Client: This site mixes a loop rich in methionine and basic residues with strands and turns dotted with acids. How does an antibody cover the greasy parts while satisfying the charges? The target is an archaeal Hsp20/alpha crystallin family protein.

Target sequence: MARMKDYYVIPEHHIFLSDDRTELVFEQHLPDVRREQMSVEVLEQSICLEFQPEDGVPLSRCYGLPYDVVPSESRGSFSDGRLEVRAKLKEPLGLGKRLDLIQ

Starting antibody Fv: VH: EVQLQESGPSLVKPSQTLSLTCSVTGDSSRFYIQNWIRKFPGNKLEYMGYITYLGLTSYNPSLKSRISITRDTSKNQYYLQLNSVTTEDTATYYCARYEGIEDKEYWGQGTTLTVSS VL: DVLMTQTPLSLPVSLGDQASISCRSSQSLVDSDGDTYLEWYLQKPGQSPKLLIYKASNRASGVPDRFSGSGSGTDFTLKISRVEAEDLGVYYCFQLLNSSYTFGAGTKLELK

This is the structural model for those sequences.
Amino acid sequence: MARMKDYYVIPEHHIFLSDDRTELVFEQHLPDVRREQMSVEVLEQSICLEFQPEDGVPLSRCYGLPYDVVPSESRGSFSDGRLEVRAKLKEPLGLGKRLDLIQ
Amino acid sequence: EVQLQESGPSLVKPSQTLSLTCSVTGDSSRFYIQNWIRKFPGNKLEYMGYITYLGLTSYNPSLKSRISITRDTSKNQYYLQLNSVTTEDTATYYCARYEGIEDKEYWGQGTTLTVSS
Amino acid sequence: DVLMTQTPLSLPVSLGDQASISCRSSQSLVDSDGDTYLEWYLQKPGQSPKLLIYKASNRASGVPDRFSGSGSGTDFTLKISRVEAEDLGVYYCFQLLNSSYTFGAGTKLELK
Repeated sequence: MARMKDYYVIPEHHIFLSDDRTELVFEQHLPDVRREQMSVEVLEQSICLEFQPEDGVPLSRCYGLPYDVVPSESRGSFSDGRLEVRAKLKEPLGLGKRLDLIQ
Repeated sequence: EVQLQESGPSLVKPSQTLSLTCSVTGDSSRFYIQNWIRKFPGNKLEYMGYITYLGLTSYNPSLKSRISITRDTSKNQYYLQLNSVTTEDTATYYCARYEGIEDKEYWGQGTTLTVSS
Repeated sequence: DVLMTQTPLSLPVSLGDQASISCRSSQSLVDSDGDTYLEWYLQKPGQSPKLLIYKASNRASGVPDRFSGSGSGTDFTLKISRVEAEDLGVYYCFQLLNSSYTFGAGTKLELK
């Protein structure tokens, strides 16, 4: 039967906060991949990707998130080989403190 | 332990659509692939296709114009649909599940479906 | 797509015999990750198929060490060092590298 494997070469990706610090943004560059070949699931503490090659077995990888998110309020897009996932933070981040650097 | 059970009609007329259900019970894992395989009279096996835990499907090219594999995750059920059947579709149909974290295979008992007038 | 040729189609044995089953693929089953995508299954009478060997040579959990798989590329062999009554049934090779995943025609292991 069909089996699933992890990526043997980890695709390049980035995770960062939106400017207003309300969302985690996950970006991944997947050249030569069509939208029909992939699926994405957002979980409270992870994002899971699946890629179905034309030949072989499906590839899957999950990425841990630095903050908890709300999956039902998350959204994604895929255009020009670039996956973008925006996931709303479960707990709003507080105000930061600017440090006075000392010697 | 995971258990799989195929269900559906045992007899279908030519030109109709074959529809089977695979019910998954027990302590199942989130990371899976559900498969459909059939065995013809004479013991030849044919791989039909799969659906993954994220909903991606792959079909045997010889069946691609007639086959559909779908799921209802709330019921933990997986469905096989095969259109425009002929007597050559008479077989025992198996659903099978691979769970990636546990690295385990589970098979249903199989259900025999006859296509006859 | 990939043709899987199994020989023999029938293999009569006595208990305690060594048995050897051949499988050839029309294309290499080695992927760019270096793994070989060839499996062996056994279907006993009245049962569902059961995995014996994955990646050409690795025994699945609970499979006795009298079963061994070998080969790479296009030529593969399953060996049973001493056949037991519970080993009787139909053996299939299976390729899962190419898009049309394919079983061999099967080899029936049966008593003389």

Consultant: Every structure and outcome here is computed, with nothing measured in a lab. Numbering is sequential along each chain; H: and L: mark the antibody's heavy and light chains, and unprefixed residues are the target's. Each variant is compared with the incumbent, the best design so far.

Client: Would T to K at position H:52, with D to W at L:33, make the binder better?

Consultant: Probably not; it looks worse. H:T52 hydrogen-bonds to E50 and rests against P58, while L:D33 forms a salt bridge with K5. Tryptophan cannot supply that charge, but the variant has no reliable pose, so the cause is uncertain.

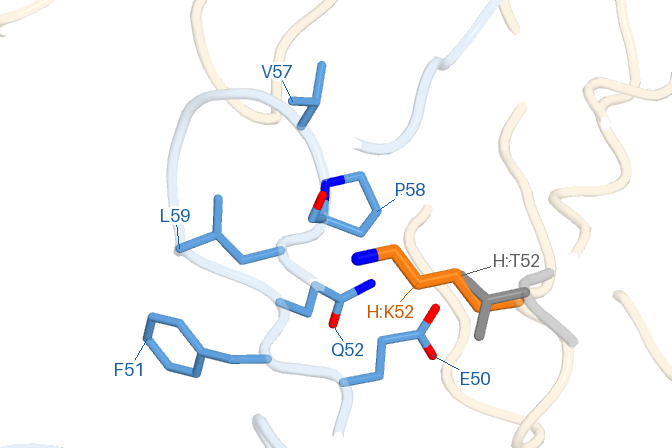
T to K at H:52, overlaid on the earlier pose near E50 and P58, with the old side chain gray, the new orange and target residues blue. Dashes in these pictures mark polar contacts in a single prediction; the text counts only contacts that most of the models share.

Client: With T to M at H:52 alone, is the binder stronger or weaker?

Consultant: Stronger, by prediction, and it becomes the incumbent. Methionine gives up the hydrogen bond but still lies against E50 and P58, while the backbones of H:Y53 and H:L54 gain bonds to E50. A flexible nonpolar chain may seat this CDR-H2 loop better.

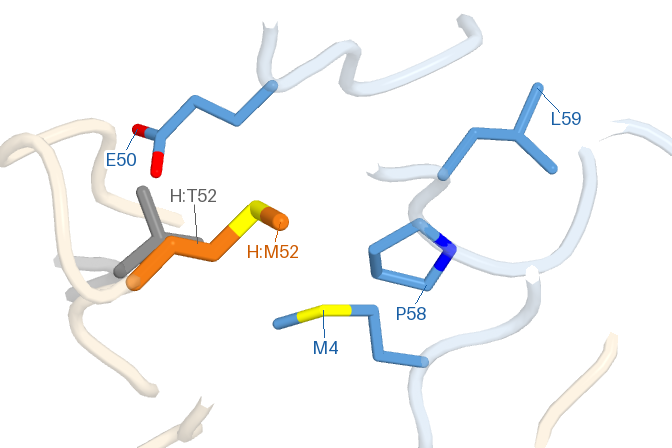
T to M at H:52, with E50 and P58.

Client: Does L to N at H:54, with L to K at L:97, tend to improve or spoil binding?

Consultant: It is predicted to spoil it badly. H:L54 covers S39, E41, L49 and E50 on the strands, and L:L97 bonds backbone to backbone with G56. Losing nonpolar cover may matter, but no dependable pose emerges.

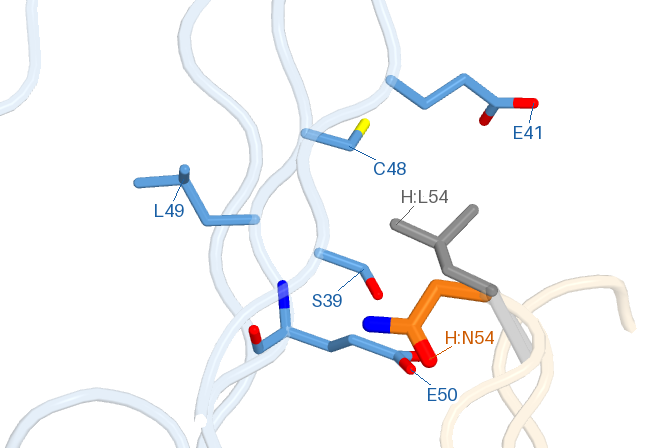
L to N at H:54, overlaid on the earlier pose near S39, E41 and E50.

Client: Does L to T at H:54, with D to A at H:103, leave affinity intact?

Consultant: No, predicted affinity drops sharply, again without a trustworthy pose. Alanine cannot keep H:D103's salt bridge to R3. Still, both large losses put a smaller polar residue at H:54, which casts suspicion there.

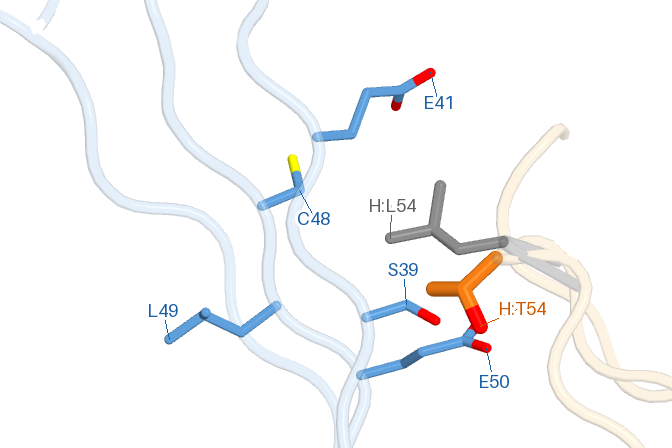
L to T at H:54, overlaid on the earlier pose near S39, E41 and E50.

Client: Would D to N at H:103, with N to H at L:98, make the binder better?

Consultant: Probably, yes, and both edits carry forward. H:103 trades its R3 salt bridge for a glancing contact with R3 and D6, and L:98 loses its hydrogen bond to D55. Those losses don't explain the gain, though removing an acid near D6 might ease repulsion.

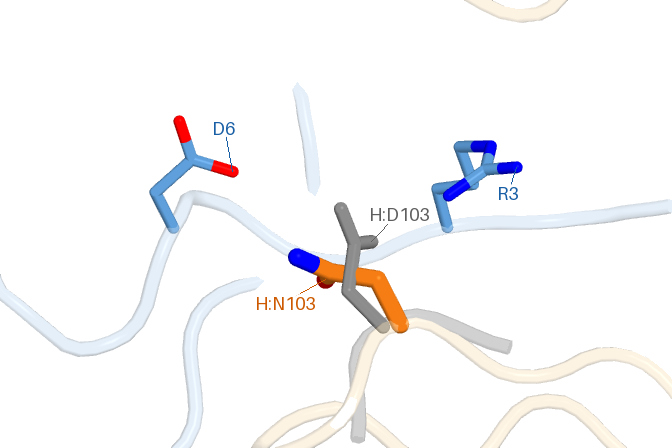
D to N at H:103, with R3 and D6.

Client: Stronger or weaker with M to L at H:52 and L to T at H:56?

Consultant: Neither; the prediction is comparable, so the incumbent stays. H:L52 keeps E50 but loses P58. H:56 exchanges broad packing, from Q37 and M38 to Q52, for hydrogen bonds to S39 and E50, which may compensate.

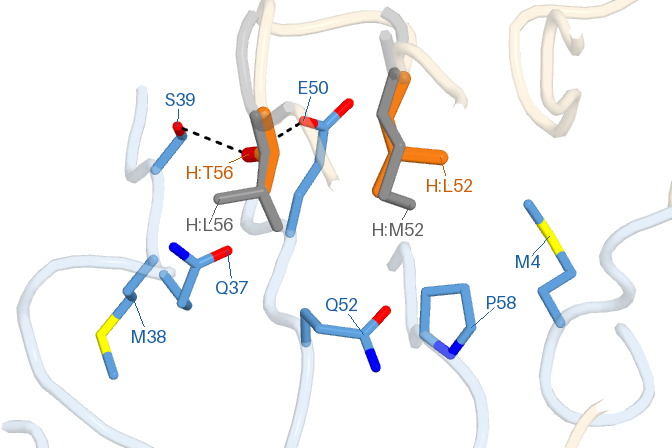
L to T at H:56 and M to L at H:52, with S39, E50 and P58.

Client: Does Y to L at H:106, with S to R at L:99, improve or spoil binding?

Consultant: It is predicted to improve it, giving a new incumbent. H:106 only grazes M1 either way. L:S99 has no stable contact in the preceding design, whereas the longer arginine hydrogen-bonds to Q52. That reach plausibly helps, though the edits aren't separated.

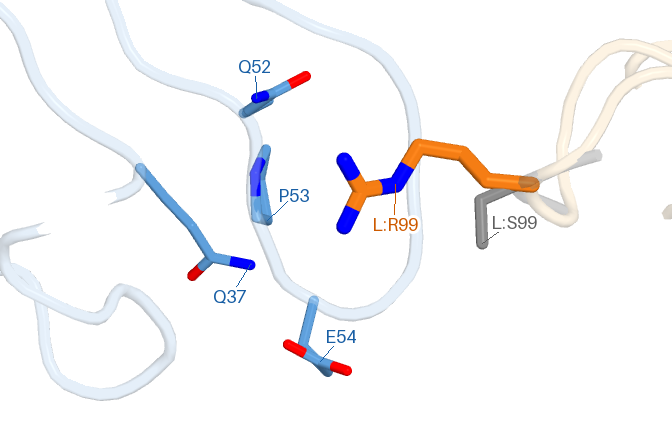
S to R at L:99, with Q52, P53 and E54.

Client: Is affinity intact after G to S at H:100 and Y to W at L:37?

Consultant: Predicted affinity actually increases, and both edits are kept. H:100 still just brushes M4, and the larger ring at L:37 still lies on V57. Nearby, L:D35 gains a salt bridge to K5, perhaps because CDR-L1 settles differently. Neither edit can take sole credit.

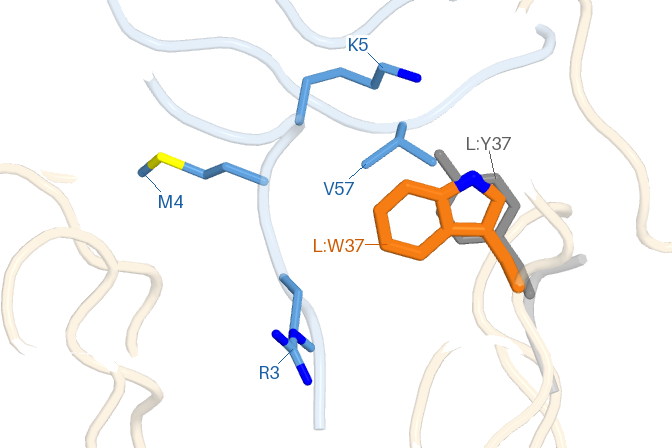
Y to W at L:37, with K5 and V57.

Client: Would I to E at H:101, with L to A at L:96, make it better?

Consultant: Probably not; it looks worse. H:I101 lies against Y7, while glutamate finds no lasting partner. L:A96 loses the leucine's packing on R3 and only skims M1 and V57. Either loss of nonpolar contact could be responsible.

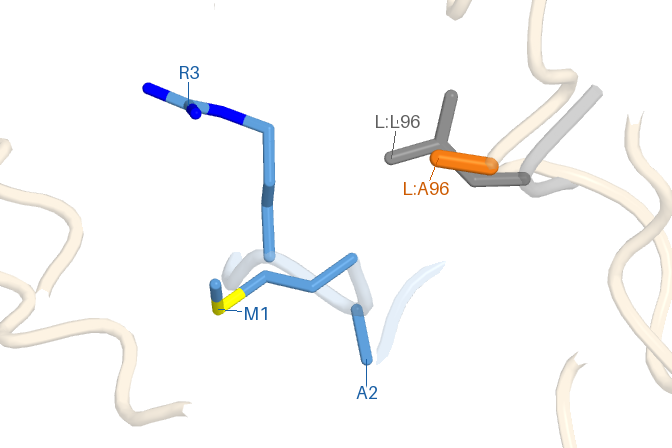
L to A at L:96, with M1, A2 and R3.

Client: Stronger or weaker if L to A at L:96 comes with S to P at L:100?

Consultant: Neither; predicted binding is comparable, and the incumbent stands. L:100 has no stable target contact as either residue. L:A96 again lets go of R3, but L:W37 now touches it, possibly filling in.

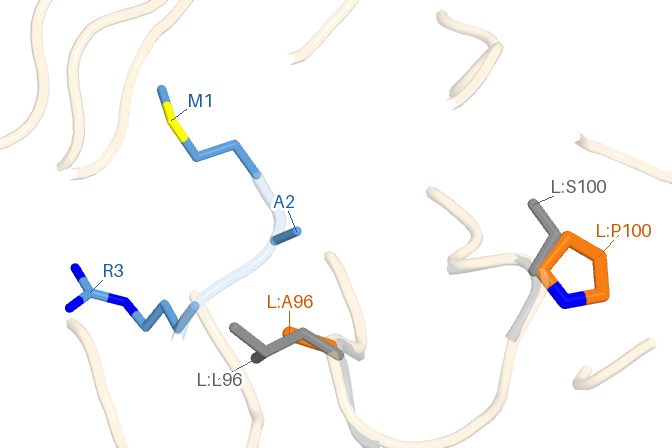
L to A at L:96 and S to P at L:100, with M1, A2 and R3.

Client: Does Y to D at H:98, with Y to I at L:54, help or harm binding?

Consultant: It is predicted to harm it greatly. H:Y98 packs against M1 and R3 and hydrogen-bonds to R3; aspartate touches both and forms a salt bridge. L:I54 largely loses the tyrosine's contact with R3. The charge pair apparently cannot replace two aromatic rings around that arginine.

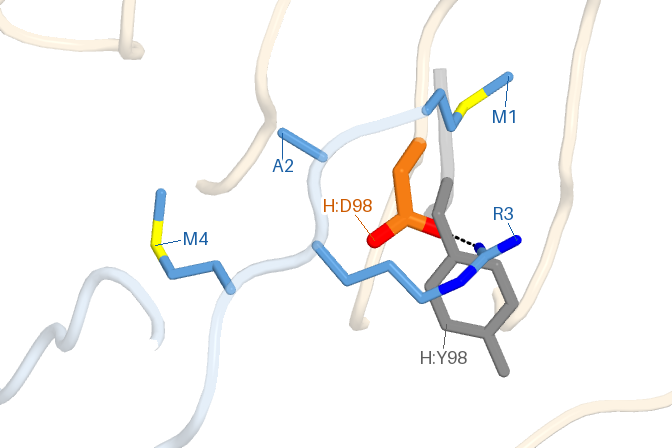
Y to D at H:98, with M1 and R3.

Client: Does G to K at H:55, with I to E at H:101, leave affinity intact?

Consultant: Yes, predicted affinity is intact, and the incumbent remains. H:55 scarcely meets E50 before or after, and H:101 again loses Y7. Lysine near an acidic patch might offset that, but no salt bridge appears.

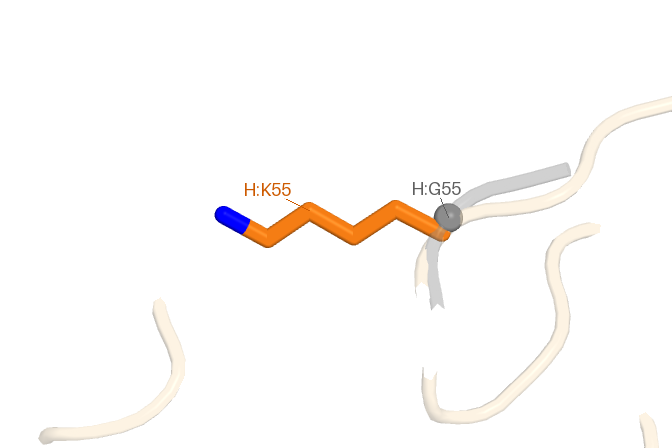
G to K at H:55, with no target residue close enough to draw.

Client: Would I to E at H:101 alone make the binder better?

Consultant: Probably not; it looks worse. The Y7 contact goes, as does H:Y98's hydrogen bond to R3. Isoleucine seems to suit the aromatic neighbor better, although the pairing with H:K55 suggests the cost can be masked.

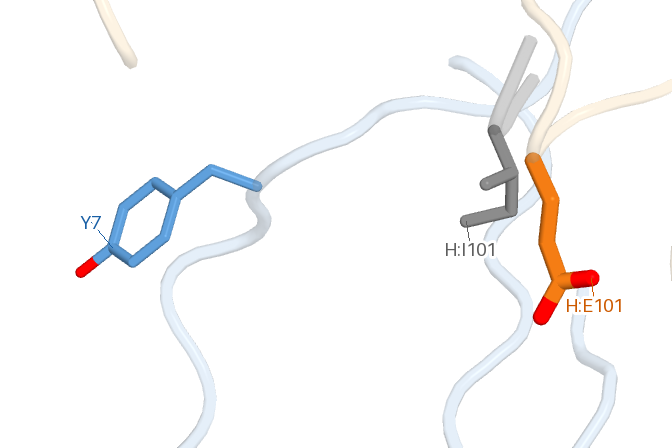
I to E at H:101, with Y7.

Client: Stronger or weaker with L to V at H:106 and R to Y at L:99?

Consultant: Weaker, by prediction. H:106 remains marginal at M1. In the incumbent, L:R99 lies along Q52 and bonds to the P53 backbone; tyrosine merely grazes D55. Losing that long hydrogen-bond donor is the likelier cause.

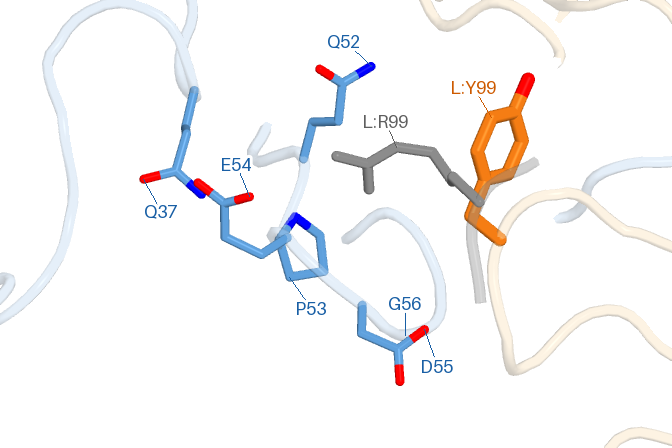
R to Y at L:99, with Q52, P53 and D55.

Client: Does I to Y at H:33, with Y to D at H:98, improve or spoil binding?

Consultant: It is expected to spoil it severely. H:I33 touches A2, R3, M4 and P58; tyrosine keeps only M4 and P58. H:D98 retains M1 but loses R3. Both variants with this aspartate fare far worse, implicating it without isolating it.

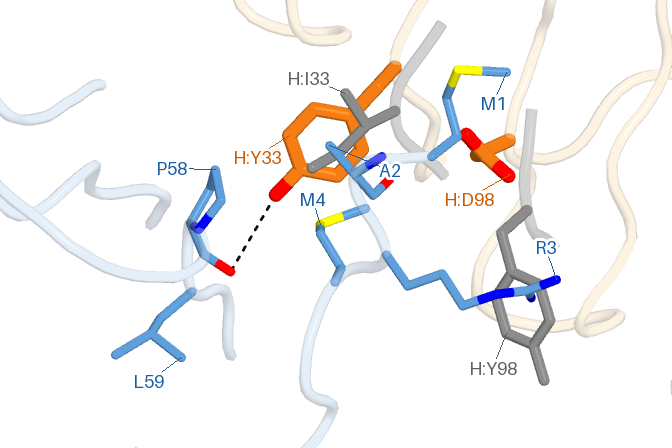
I to Y at H:33 and Y to D at H:98, with A2, R3, M4 and P58.

Client: Does L to V at L:96 leave affinity intact?

Consultant: Yes, as predicted it holds, so the incumbent stays. Valine keeps R3 and adds A2, suggesting that a smaller nonpolar side chain is enough here.

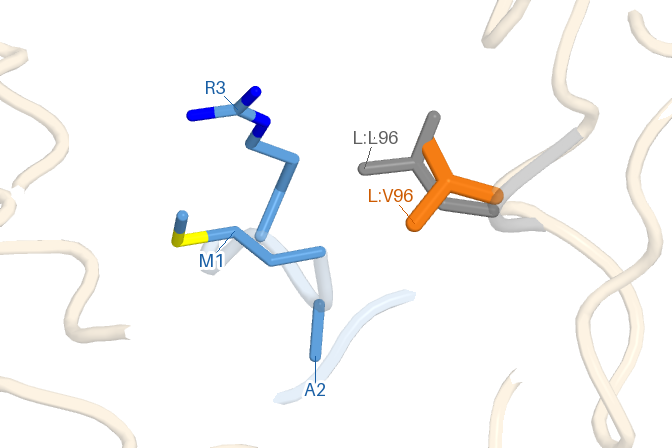
L to V at L:96, with M1, A2 and R3.

Client: Which design is best overall, and what does this target want?

Consultant: The incumbent, predicted to bind far better than the start. It carries H:M52, H:S100, H:N103, H:L106, L:W37, L:H98 and L:R99.

Final sequence: VH: EVQLQESGPSLVKPSQTLSLTCSVTGDSSRFYIQNWIRKFPGNKLEYMGYIMYLGLTSYNPSLKSRISITRDTSKNQYYLQLNSVTTEDTATYYCARYESIENKELWGQGTTLTVSS VL: DVLMTQTPLSLPVSLGDQASISCRSSQSLVDSDGDTWLEWYLQKPGQSPKLLIYKASNRASGVPDRFSGSGSGTDFTLKISRVEAEDLGVYYCFQLLHRSYTFGAGTKLELK

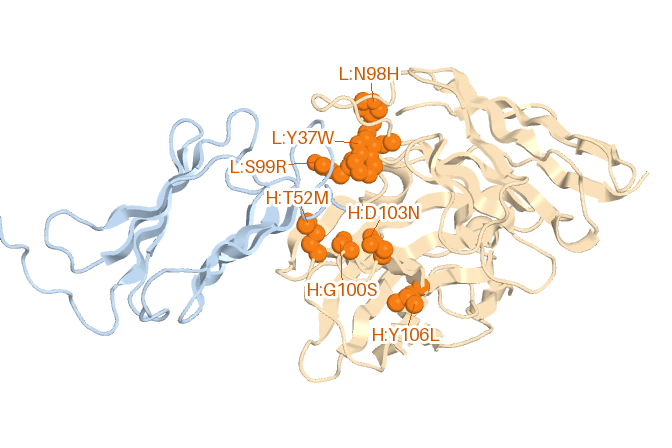
The whole final complex, target pale blue and binder pale orange, with side chains that differ from the start as orange spheres.

Consultant: The predictions favor enclosing the target's N-terminal residues between the chains. H:Y98, H:W107 and L:F94 surround M1, H:I33 covers A2 through M4, and R3 gets aromatic neighbors plus the charge of L:E39. Acids at L:31, L:33 and L:35 meet K5, and nonpolar H:I101 meets Y7.

Along the strands, they favor methionine at H:52 and leucine at H:54, with backbone bonds to E50, and H:R30 pairing with E41. Arginine at L:99 reaches Q52 and P53, while H:56 and L:96 appear more forgiving.

They disfavor glutamate at H:101 and, on evidence from paired edits only, aspartate at H:98, small polar residues at H:54 and tyrosine at L:99. An added salt bridge does not reliably repay lost packing.